Redesigning a minibinder for DNA-3-methyladenine glycosylase II

The target was DNA-3-methyladenine glycosylase II from Phyllobacteriaceae.

Target sequence: MPVRIETLADVATGLDALEVLDPRLARVRQQAGEVDLRLRPAGFTSLASIIVSQQVSLASASAIMRRLCLLIEPLEAGNVLAAGEPALVQAGLSRAKQKALLALAQSVVSGGLDLEALCACDAEDAIAAITALPGLGPWSAQVYLLSCAGHADVFPAGDVALQVAVQTCFELQERPKADELAAMAESWRPWRSVAARLFWAFYREMKGREAKLPAFT

Starting minibinder: QLTKIEKEFYEMLKKFREHMEEMEKKRPELSKASYYTGEDDEDDEDFKIDEKLAKELDKKFKKYMAQ

A model of the two together, with the target as the first chain:
């Protein structure tokens, strides 16, 4: 059993195992289409991108990241500290995100947080380390481990798209809250990250079908 | 003593940052779906405003950096 999801073959292995663990996921897989693997490099730049993207559109996050990379070249923890608040302001970051990025950069430079080493840690230890920083909660840590470490068994139950996808797939009357969804996801051990990717792929297909409907009749 | 280009950039930057902060207050819930799909929700009015402001700021930023 792989510890990491690094290839599309790993994703397929996880999906096959998930269908045995929970037969309901066979239908979800049929409706989800392709389940992509979108890995990012481990380290400061990728976690910074996660922070920047919180609660704003992809268009805004991409524009902010472009300016950050131009103002702070390369976009690494030491260079963020050297450039300081003025560069973060010019990139268009909110005050909360400026504070989060500076705290992250300081922790990385001081050696208090080794983001690459966290990819080899137990998920619980890595989550505790990341969430000790201001502006970073369990969702951010889980997305980092899933996207950057390729961790096989991390489910970001606070993700609203996952909550909507599971509600739709299992025909739940109400969108499950994070703790309820985390409990449901226990059935998908040790492939919870593949389950997350599956439900995100389902969410994409669901939204694609809704977006193609005409605004008038 | 700011130039016209610098003044326009910082005025647009202030508008953009204020809107980002308002979005963050309105949207306590989080999702990675947009990065997975590669698309923003076309029907979201706040995302339409985001896209417009991002493009306007990008124009001003390019002028500012080029002098």
């Amino acid at each position: 059993m792989p510890v990491r999801i690094e290839t599309l073959a790993d994703v397929a292995t996880g999906l096959d195992a998930l269908e045995v663990l929970d037969p309901r996921l066979a239908r979800v897989r049929q409706q989800a289409g392709e389940v992509d693997l979108r890995l990012r490099p481990a380290g400061f730049t990728s976690l910074a991108s996660i922070i920047v993207s919180q609660q704003v559109s992809l268009a805004s996050a991409s524009a902010i990241m472009r300016r950050l990379c131009l103002l702070i070249e390369p976009l690494e923890a030491g260079n963020v500290l050297a450039a300081g608040e003025p560069a973060l302001v010019q990139a268009g970051l909110s005050r909360a995100k400026q504070k989060a990025l500076l705290a992250l950069a300081q922790s990385v430079v001081s050696g208090g947080l080794d983001l690459e080493a966290l990819c080899a840690c137990d998920a619980e230890d890595a989550i505790a380390a990341i969430t000790a920083l201001p502006g970073l909660g369990p969702w951010s840590a889980q997305v980092y481990l899933l996207s950057c470490a390729g961790h096989a068994d991390v489910f970001p139950a606070g993700d609203v798209a996952l909550q909507v996808a599971v509600q739709t797939c299992f025909e739940l009357q109400e969108r499950p809250k994070a703790d309820e969804l985390a409990a449901m996801a226990e059935s998908w051990r040790p492939w919870r990250s593949v389950a997350a990717r599956l439900f995100w792929a389902f969410y994409r297909e669901m939204k694609g079908r809704e977006a193609k409907l005409p605004a008038f009749t | 003593q700011l130039t016209k280009i610098e003044k326009e950039f910082y005025e647009m930057l202030k508008k953009f940052r204020e809107h980002m902060e308002e979005m963050e207050k309105k949207r306590p819930e989080l999702s990675k779906a947009s990065y997975y799909t590669g698309e923003d929700d076309e029907d979201d009015e706040d995302f339409k405003i985001d896209e417009k402001l991002a493009k306007e700021l990008d124009k001003k930023f390019k002028k500012y950096m080029a002098q």

All structures and effects on binding described here were computed, and none was tested experimentally.

1. The first mutant combined F16Y, Y35R and F61A. On the binder's first helix, F16 lay against target S60, I64 and G92; loop residue Y35 grazed target S49 and S53; and second-helix F61 met target R67 and L71. The predicted effect was strongly negative. The mutant could not be placed reliably on the target, so contacts offered no explanation, and the starting design remained the parent sequence.

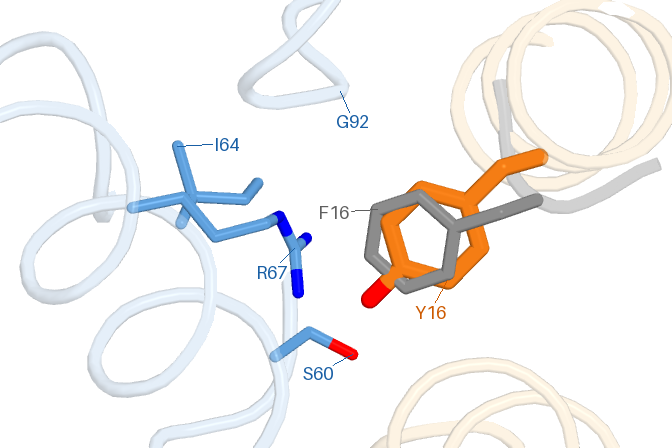
F16Y overlaid on the parent's pose near target S60, I64 and G92, with the old side chain gray, the new one orange and target residues blue. In every panel, a dashed line is a polar contact in that particular model; the text follows the consensus of the predictions, so the two can differ.

2. S31N and Y35F changed two lightly engaged loop residues: S31 skimmed target W139, D159, V160 and A161, and Y35 target S49 and S53. The pair was predicted to be neutral and was not kept. F35 settled against target R40, I50, S53 and V143, while N31 made only glancing contact. The added packing brought no evident gain.

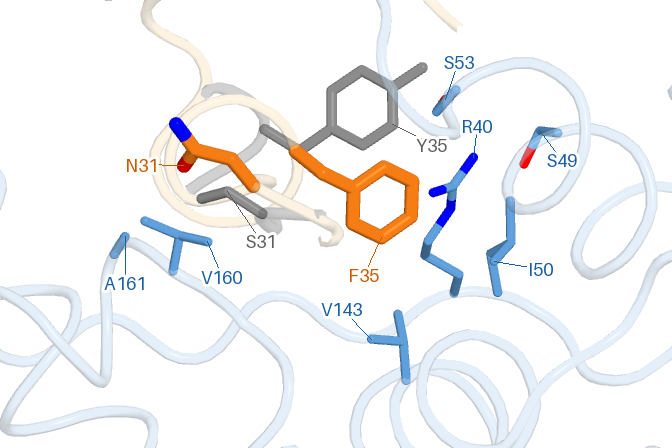
Y35F and S31N with target R40, I50, V143 and V160.

3. K32I and E39V made two charged loop positions hydrophobic. K32 had brushed target S53, W139 and D159, and E39 target L58. The modelled interface was about as good as before, and the parent sequence stayed. I32 reached target W139 and V39 target R204, but binder D40 lost a hydrogen bond to target A59, possibly offsetting those gains.

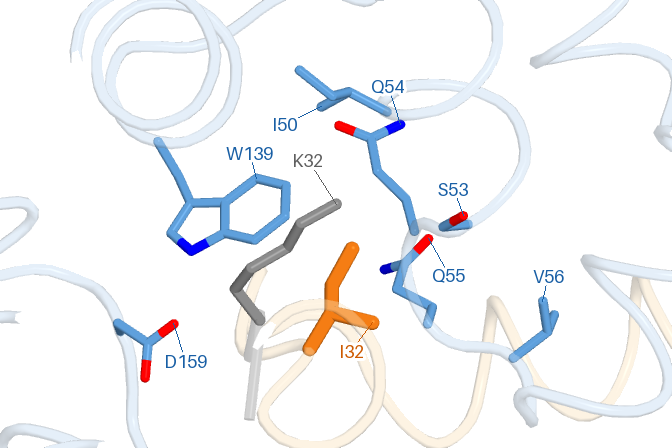
K32I near target S53, W139 and D159.

4. F9I and E21D both fell in the first helix, where F9 rested on target Q90 and E21 met target S94 and formed a salt bridge with R95. This was a far poorer predicted binder. The pose shifted, I9 made no lasting contact, and D21 kept a hydrogen bond to the target R95 backbone but lost the bridge. Both smaller side chains may have lacked the necessary reach.

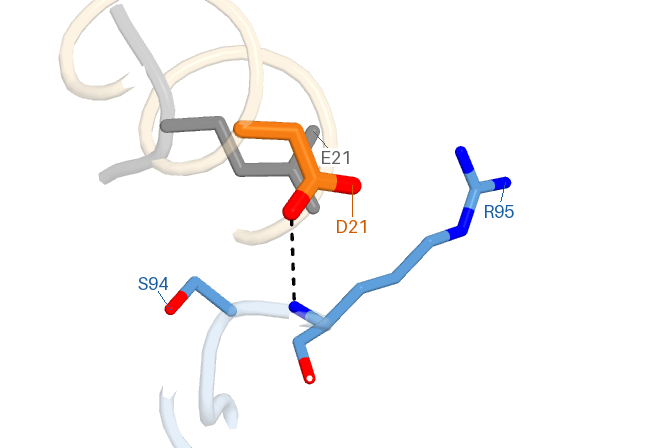
E21D beside target S94 and R95.

5. F16Y and A54S added a hydroxyl to each helix. F16 had contacted target S60, I64 and G92, while A54 lightly touched target A59, S60, A63 and R67. The modelled interface improved, and this mutant became the parent sequence. Y16 hydrogen-bonded to target S60, and S54 nestled against the same serine. Polar neighbors probably suited its hydroxyl, though neither replacement was tested alone.

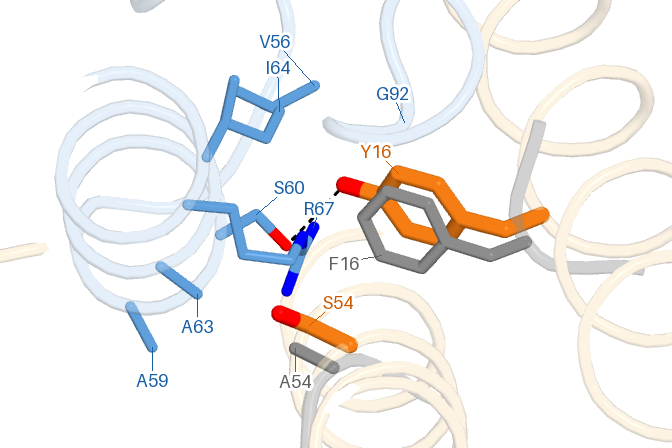
F16Y and A54S around target S60, I64 and G92.

6. S31N and Y35F returned in this new background, where S31 hydrogen-bonded to target D159 and Y35 to target R40. The predicted effect was positive, and both were carried forward. N31 bonded to target Q55, leaned on W139 and paired backbones with V160. F35 lay against target R38 and R40, its backbone bonding to R38. Since the pair had been neutral earlier, its value apparently depended on how the rest of the binder sat.

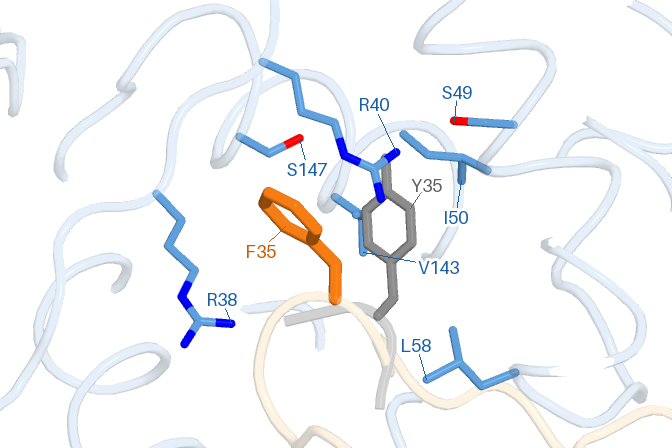
Y35F among target R38, R40, I50 and V143.

7. Next came Y36A and D50H. Loop residue Y36 had contacted target R38, L146, S147, R197 and W200, and second-helix D50 had hydrogen-bonded to target S57 and S60. The replacements were predicted to be deleterious. A36 retained only target W200, and H50 lost the serine bonds. Alanine probably left space unfilled, while histidine seemed a poor substitute for a compact carboxylate.

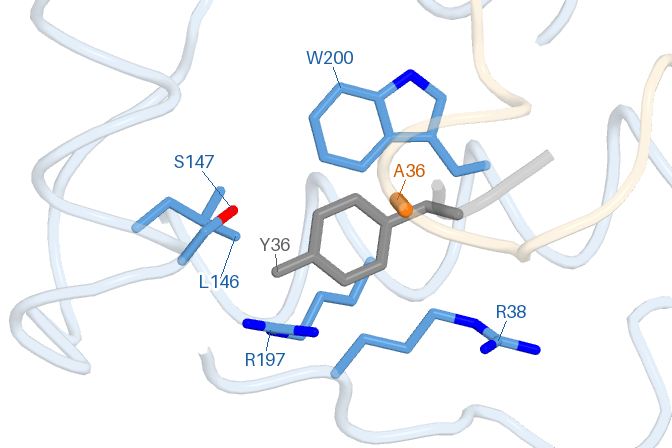
Y36A with target R38, L146, S147, R197 and W200.

8. L13A shortened a first-helix leucine that sat on target V89 and Q90, and Y36N replaced the ring lying among target R38, S147 and W200. The modelled interface deteriorated. A13 scarcely reached its former partners. N36 touched target V143 and W200 and hydrogen-bonded to D159, which perhaps could not repay the nonpolar surface lost at both positions.

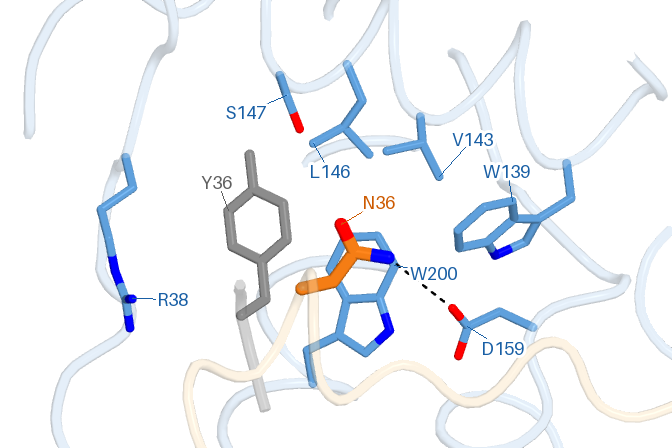
Y36N near target V143, D159 and W200.

9. L30F and E51F introduced two aromatic rings. Loop residue L30 had held target Q55 through packing and a backbone hydrogen bond, whereas second-helix E51 grazed target S57 and A59. The result was a poorer predicted binder. F30 met target Q54 and W139, and F51 met target A59. Position 30 lost its backbone bond, suggesting that the ring had displaced the loop.

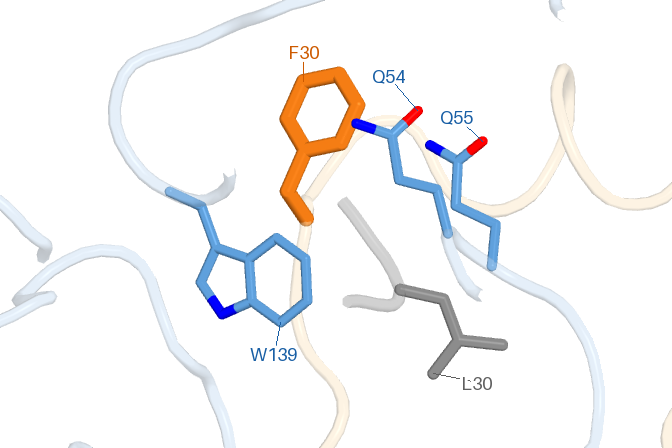
L30F by target Q54, Q55 and W139, with the parent overlaid on the mutant's pose.

10. This mutant carried E24T, T37E and E51Q. First-helix E24 had touched target Q55, hydrogen-bonded to S94 and formed a salt bridge with K97. Loop residue T37 had rested on target W200 and Y203, while E51 made little contact. The predicted effect was negative. E37 gained a salt bridge with target R38 and Q51 met target A59, but T24 bonded only to target Q55. Binder M20 also left target L93, S94 and K97, so losses around that patch may have outweighed the gains.

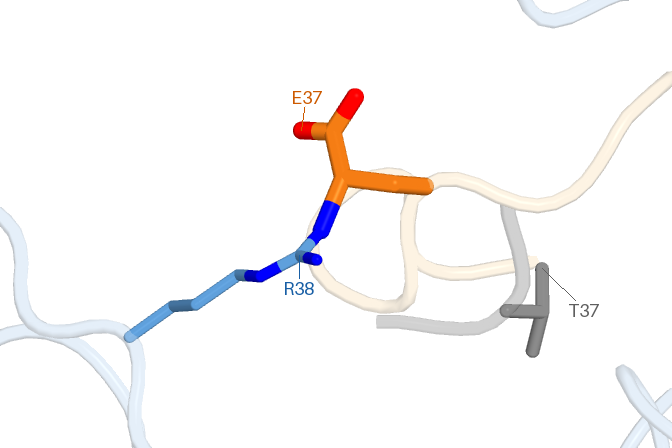
T37E and target R38, with the parent overlaid on the mutant's pose.

11. E24W and S34Y enlarged the glutamate facing target Q55, S94 and K97 and a loop serine touching target L58. The modelled interface deteriorated sharply. W24 kept only target Q55, Y34 lay on target S53, and binder E21 lost its hold on target S94 and the R95 backbone. The added bulk plausibly disrupted this polar network.

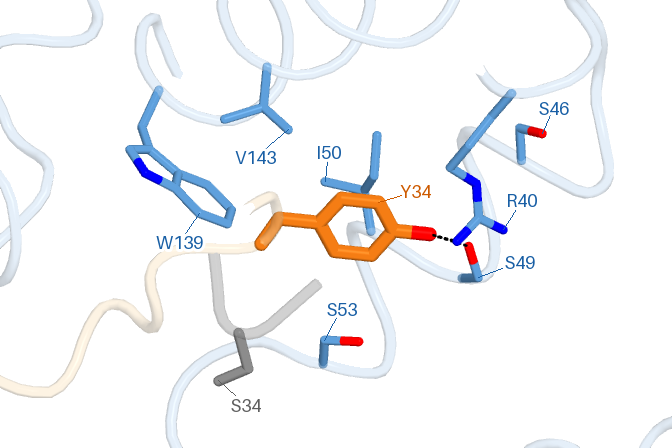
S34Y near target I50, S53 and W139.

12. M20Q, F47D and S54T involved both helices. M20 had contacted target V56, L93, S94 and K97; F47 had covered target V56 and S57; and S54 had hydrogen-bonded to target S60. The combination was predicted to be deleterious. Q20 retained only target V56, D47 hardly reached target S57, and T54 touched target S60 without bonding. Polar replacements were probably ill suited to the hydrophobic surface around target V56.

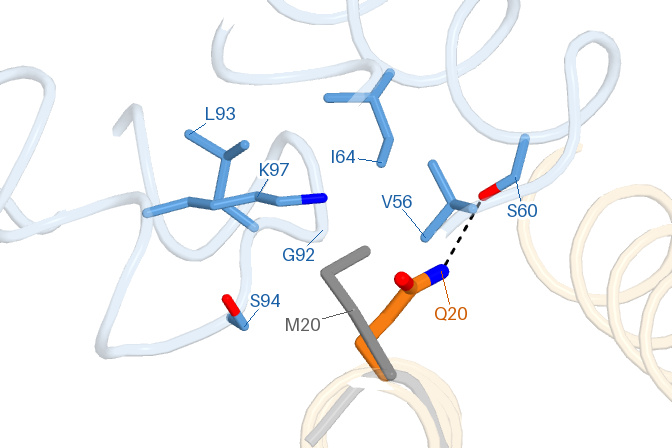
M20Q with target V56, L93, S94 and K97.

13. L13F, E24A and Y64I came together. L13 had met target V89 and Q90, E24 had bonded to target S94 and K97, and second-helix Y64 to target Q90. This mutant was a poorer predicted binder. F13 spread over target V89, G92 and L93, but A24 and I64 made only faint contact. Losing their polar groups likely cost more than the new ring supplied.

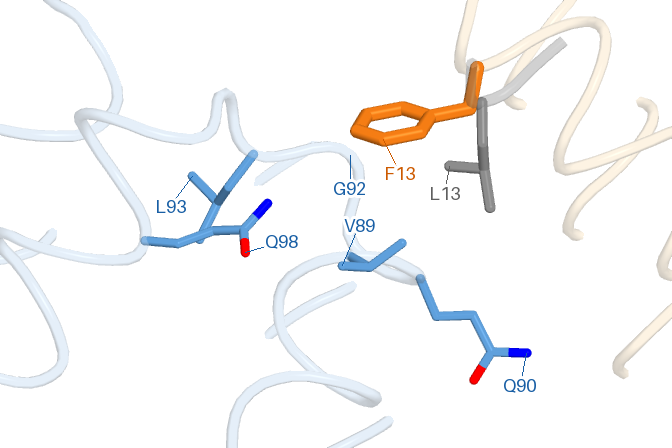
L13F beside target V89, Q90, G92 and L93.

14. N31K and D50T replaced two hydrogen-bonding residues, N31 at target Q55 and V160, and D50 at target S57 and S60. The modelled interface deteriorated. In a shifted pose, K31 merely rested on target Q55 and T50 had no stable partner. Binder E51 took over bonding to the two serines, apparently without making up the loss.

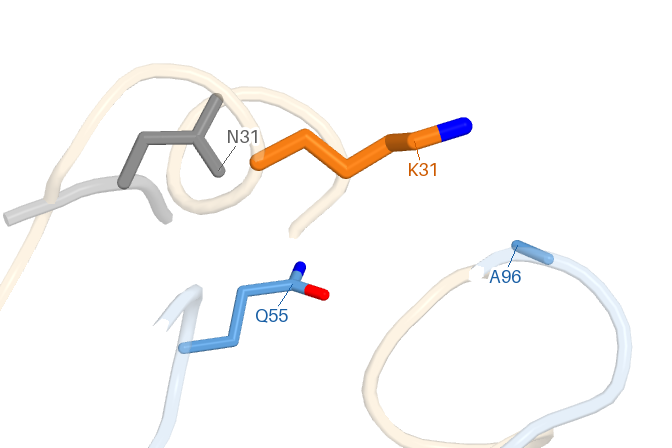
N31K near target Q55 and A96, with the parent overlaid on the mutant's pose.

15. K32I, Y36L and E39V placed aliphatic side chains along the loop. K32 had touched target A161, Y36 had lain among target R38, L146, S147, R197 and W200, and E39 had no consistent partner. The trio was predicted to be beneficial and entered the parent sequence. I32 met target V160, L36 kept target S147 and W200, and V39 lay against target Y203, R204 and K207. Broader nonpolar packing, perhaps including the arginine and lysine stems, was a plausible reason. Because the background had changed since mutant 3, Y36L could not be credited alone.

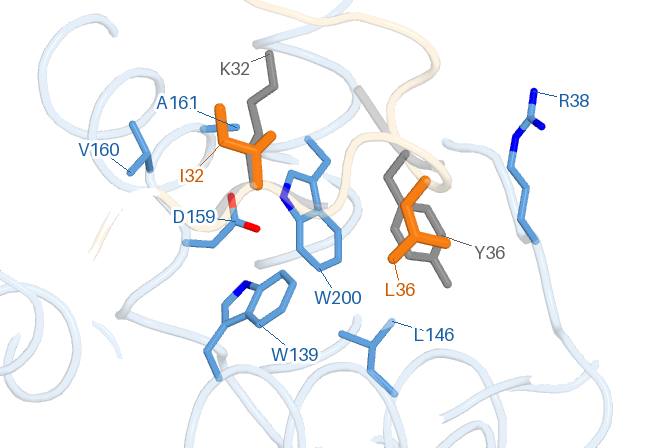
Y36L and K32I with target W139, V160 and W200.

16. F35I, F47L and Y16L exchanged aromatic rings for branched chains. F35 had contacted target R40, I50 and V143, F47 had covered target V56 and S57, and Y16 had bonded to target S60. The predicted effect was strongly negative. L47 kept the same partners, but L16 lost the hydrogen bond and I35 moved to target S53 and W139, making those two the likelier causes.

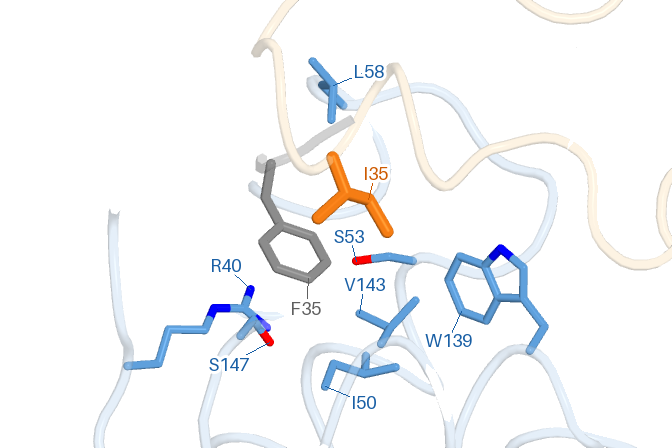
F35I among target R40, I50, S53, W139 and V143.

Mutant 15 was the best design overall and a far better predicted binder than the start. It carried F16Y, S31N, K32I, Y35F, Y36L, E39V and A54S.

Final sequence: QLTKIEKEFYEMLKKYREHMEEMEKKRPELNIASFLTGVDDEDDEDFKIDEKLSKELDKKFKKYMAQ

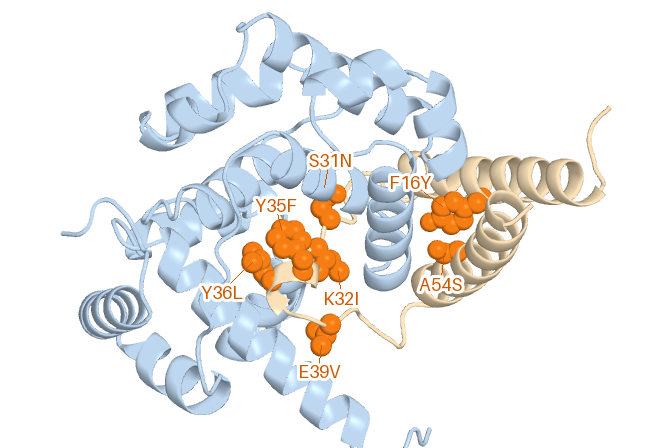
The final complex, with the target pale blue, the binder pale orange and side chains that differ from the start as orange spheres.

The predictions favored polar partners for target S57 and S60: aspartate at binder position 50, supported by hydroxyls on Y16 and S54. Beside them, hydrophobic M20 and F47 covered target V56. Glutamates at binder positions 21 and 24 reached the patch formed by target Q55, S94 and R95, while binder F9, Y10, L13 and Y64 surrounded target Q90.

In the binder's loop, the models preferred L30 and N31 hydrogen-bonded to target Q55, phenylalanine at 35 against target R40, I50 and V143, and medium aliphatic side chains at 32, 36 and 39 facing target V160, W200 and Y203, respectively. They disfavored mutants that shortened those glutamates, replaced D50, put large rings at 24, 30 or 34, made 20 and 47 polar, or reduced 36 to alanine or asparagine. These preferences were inferred from combined replacements, and a pair that was neutral in one parent sequence was predicted to help in another.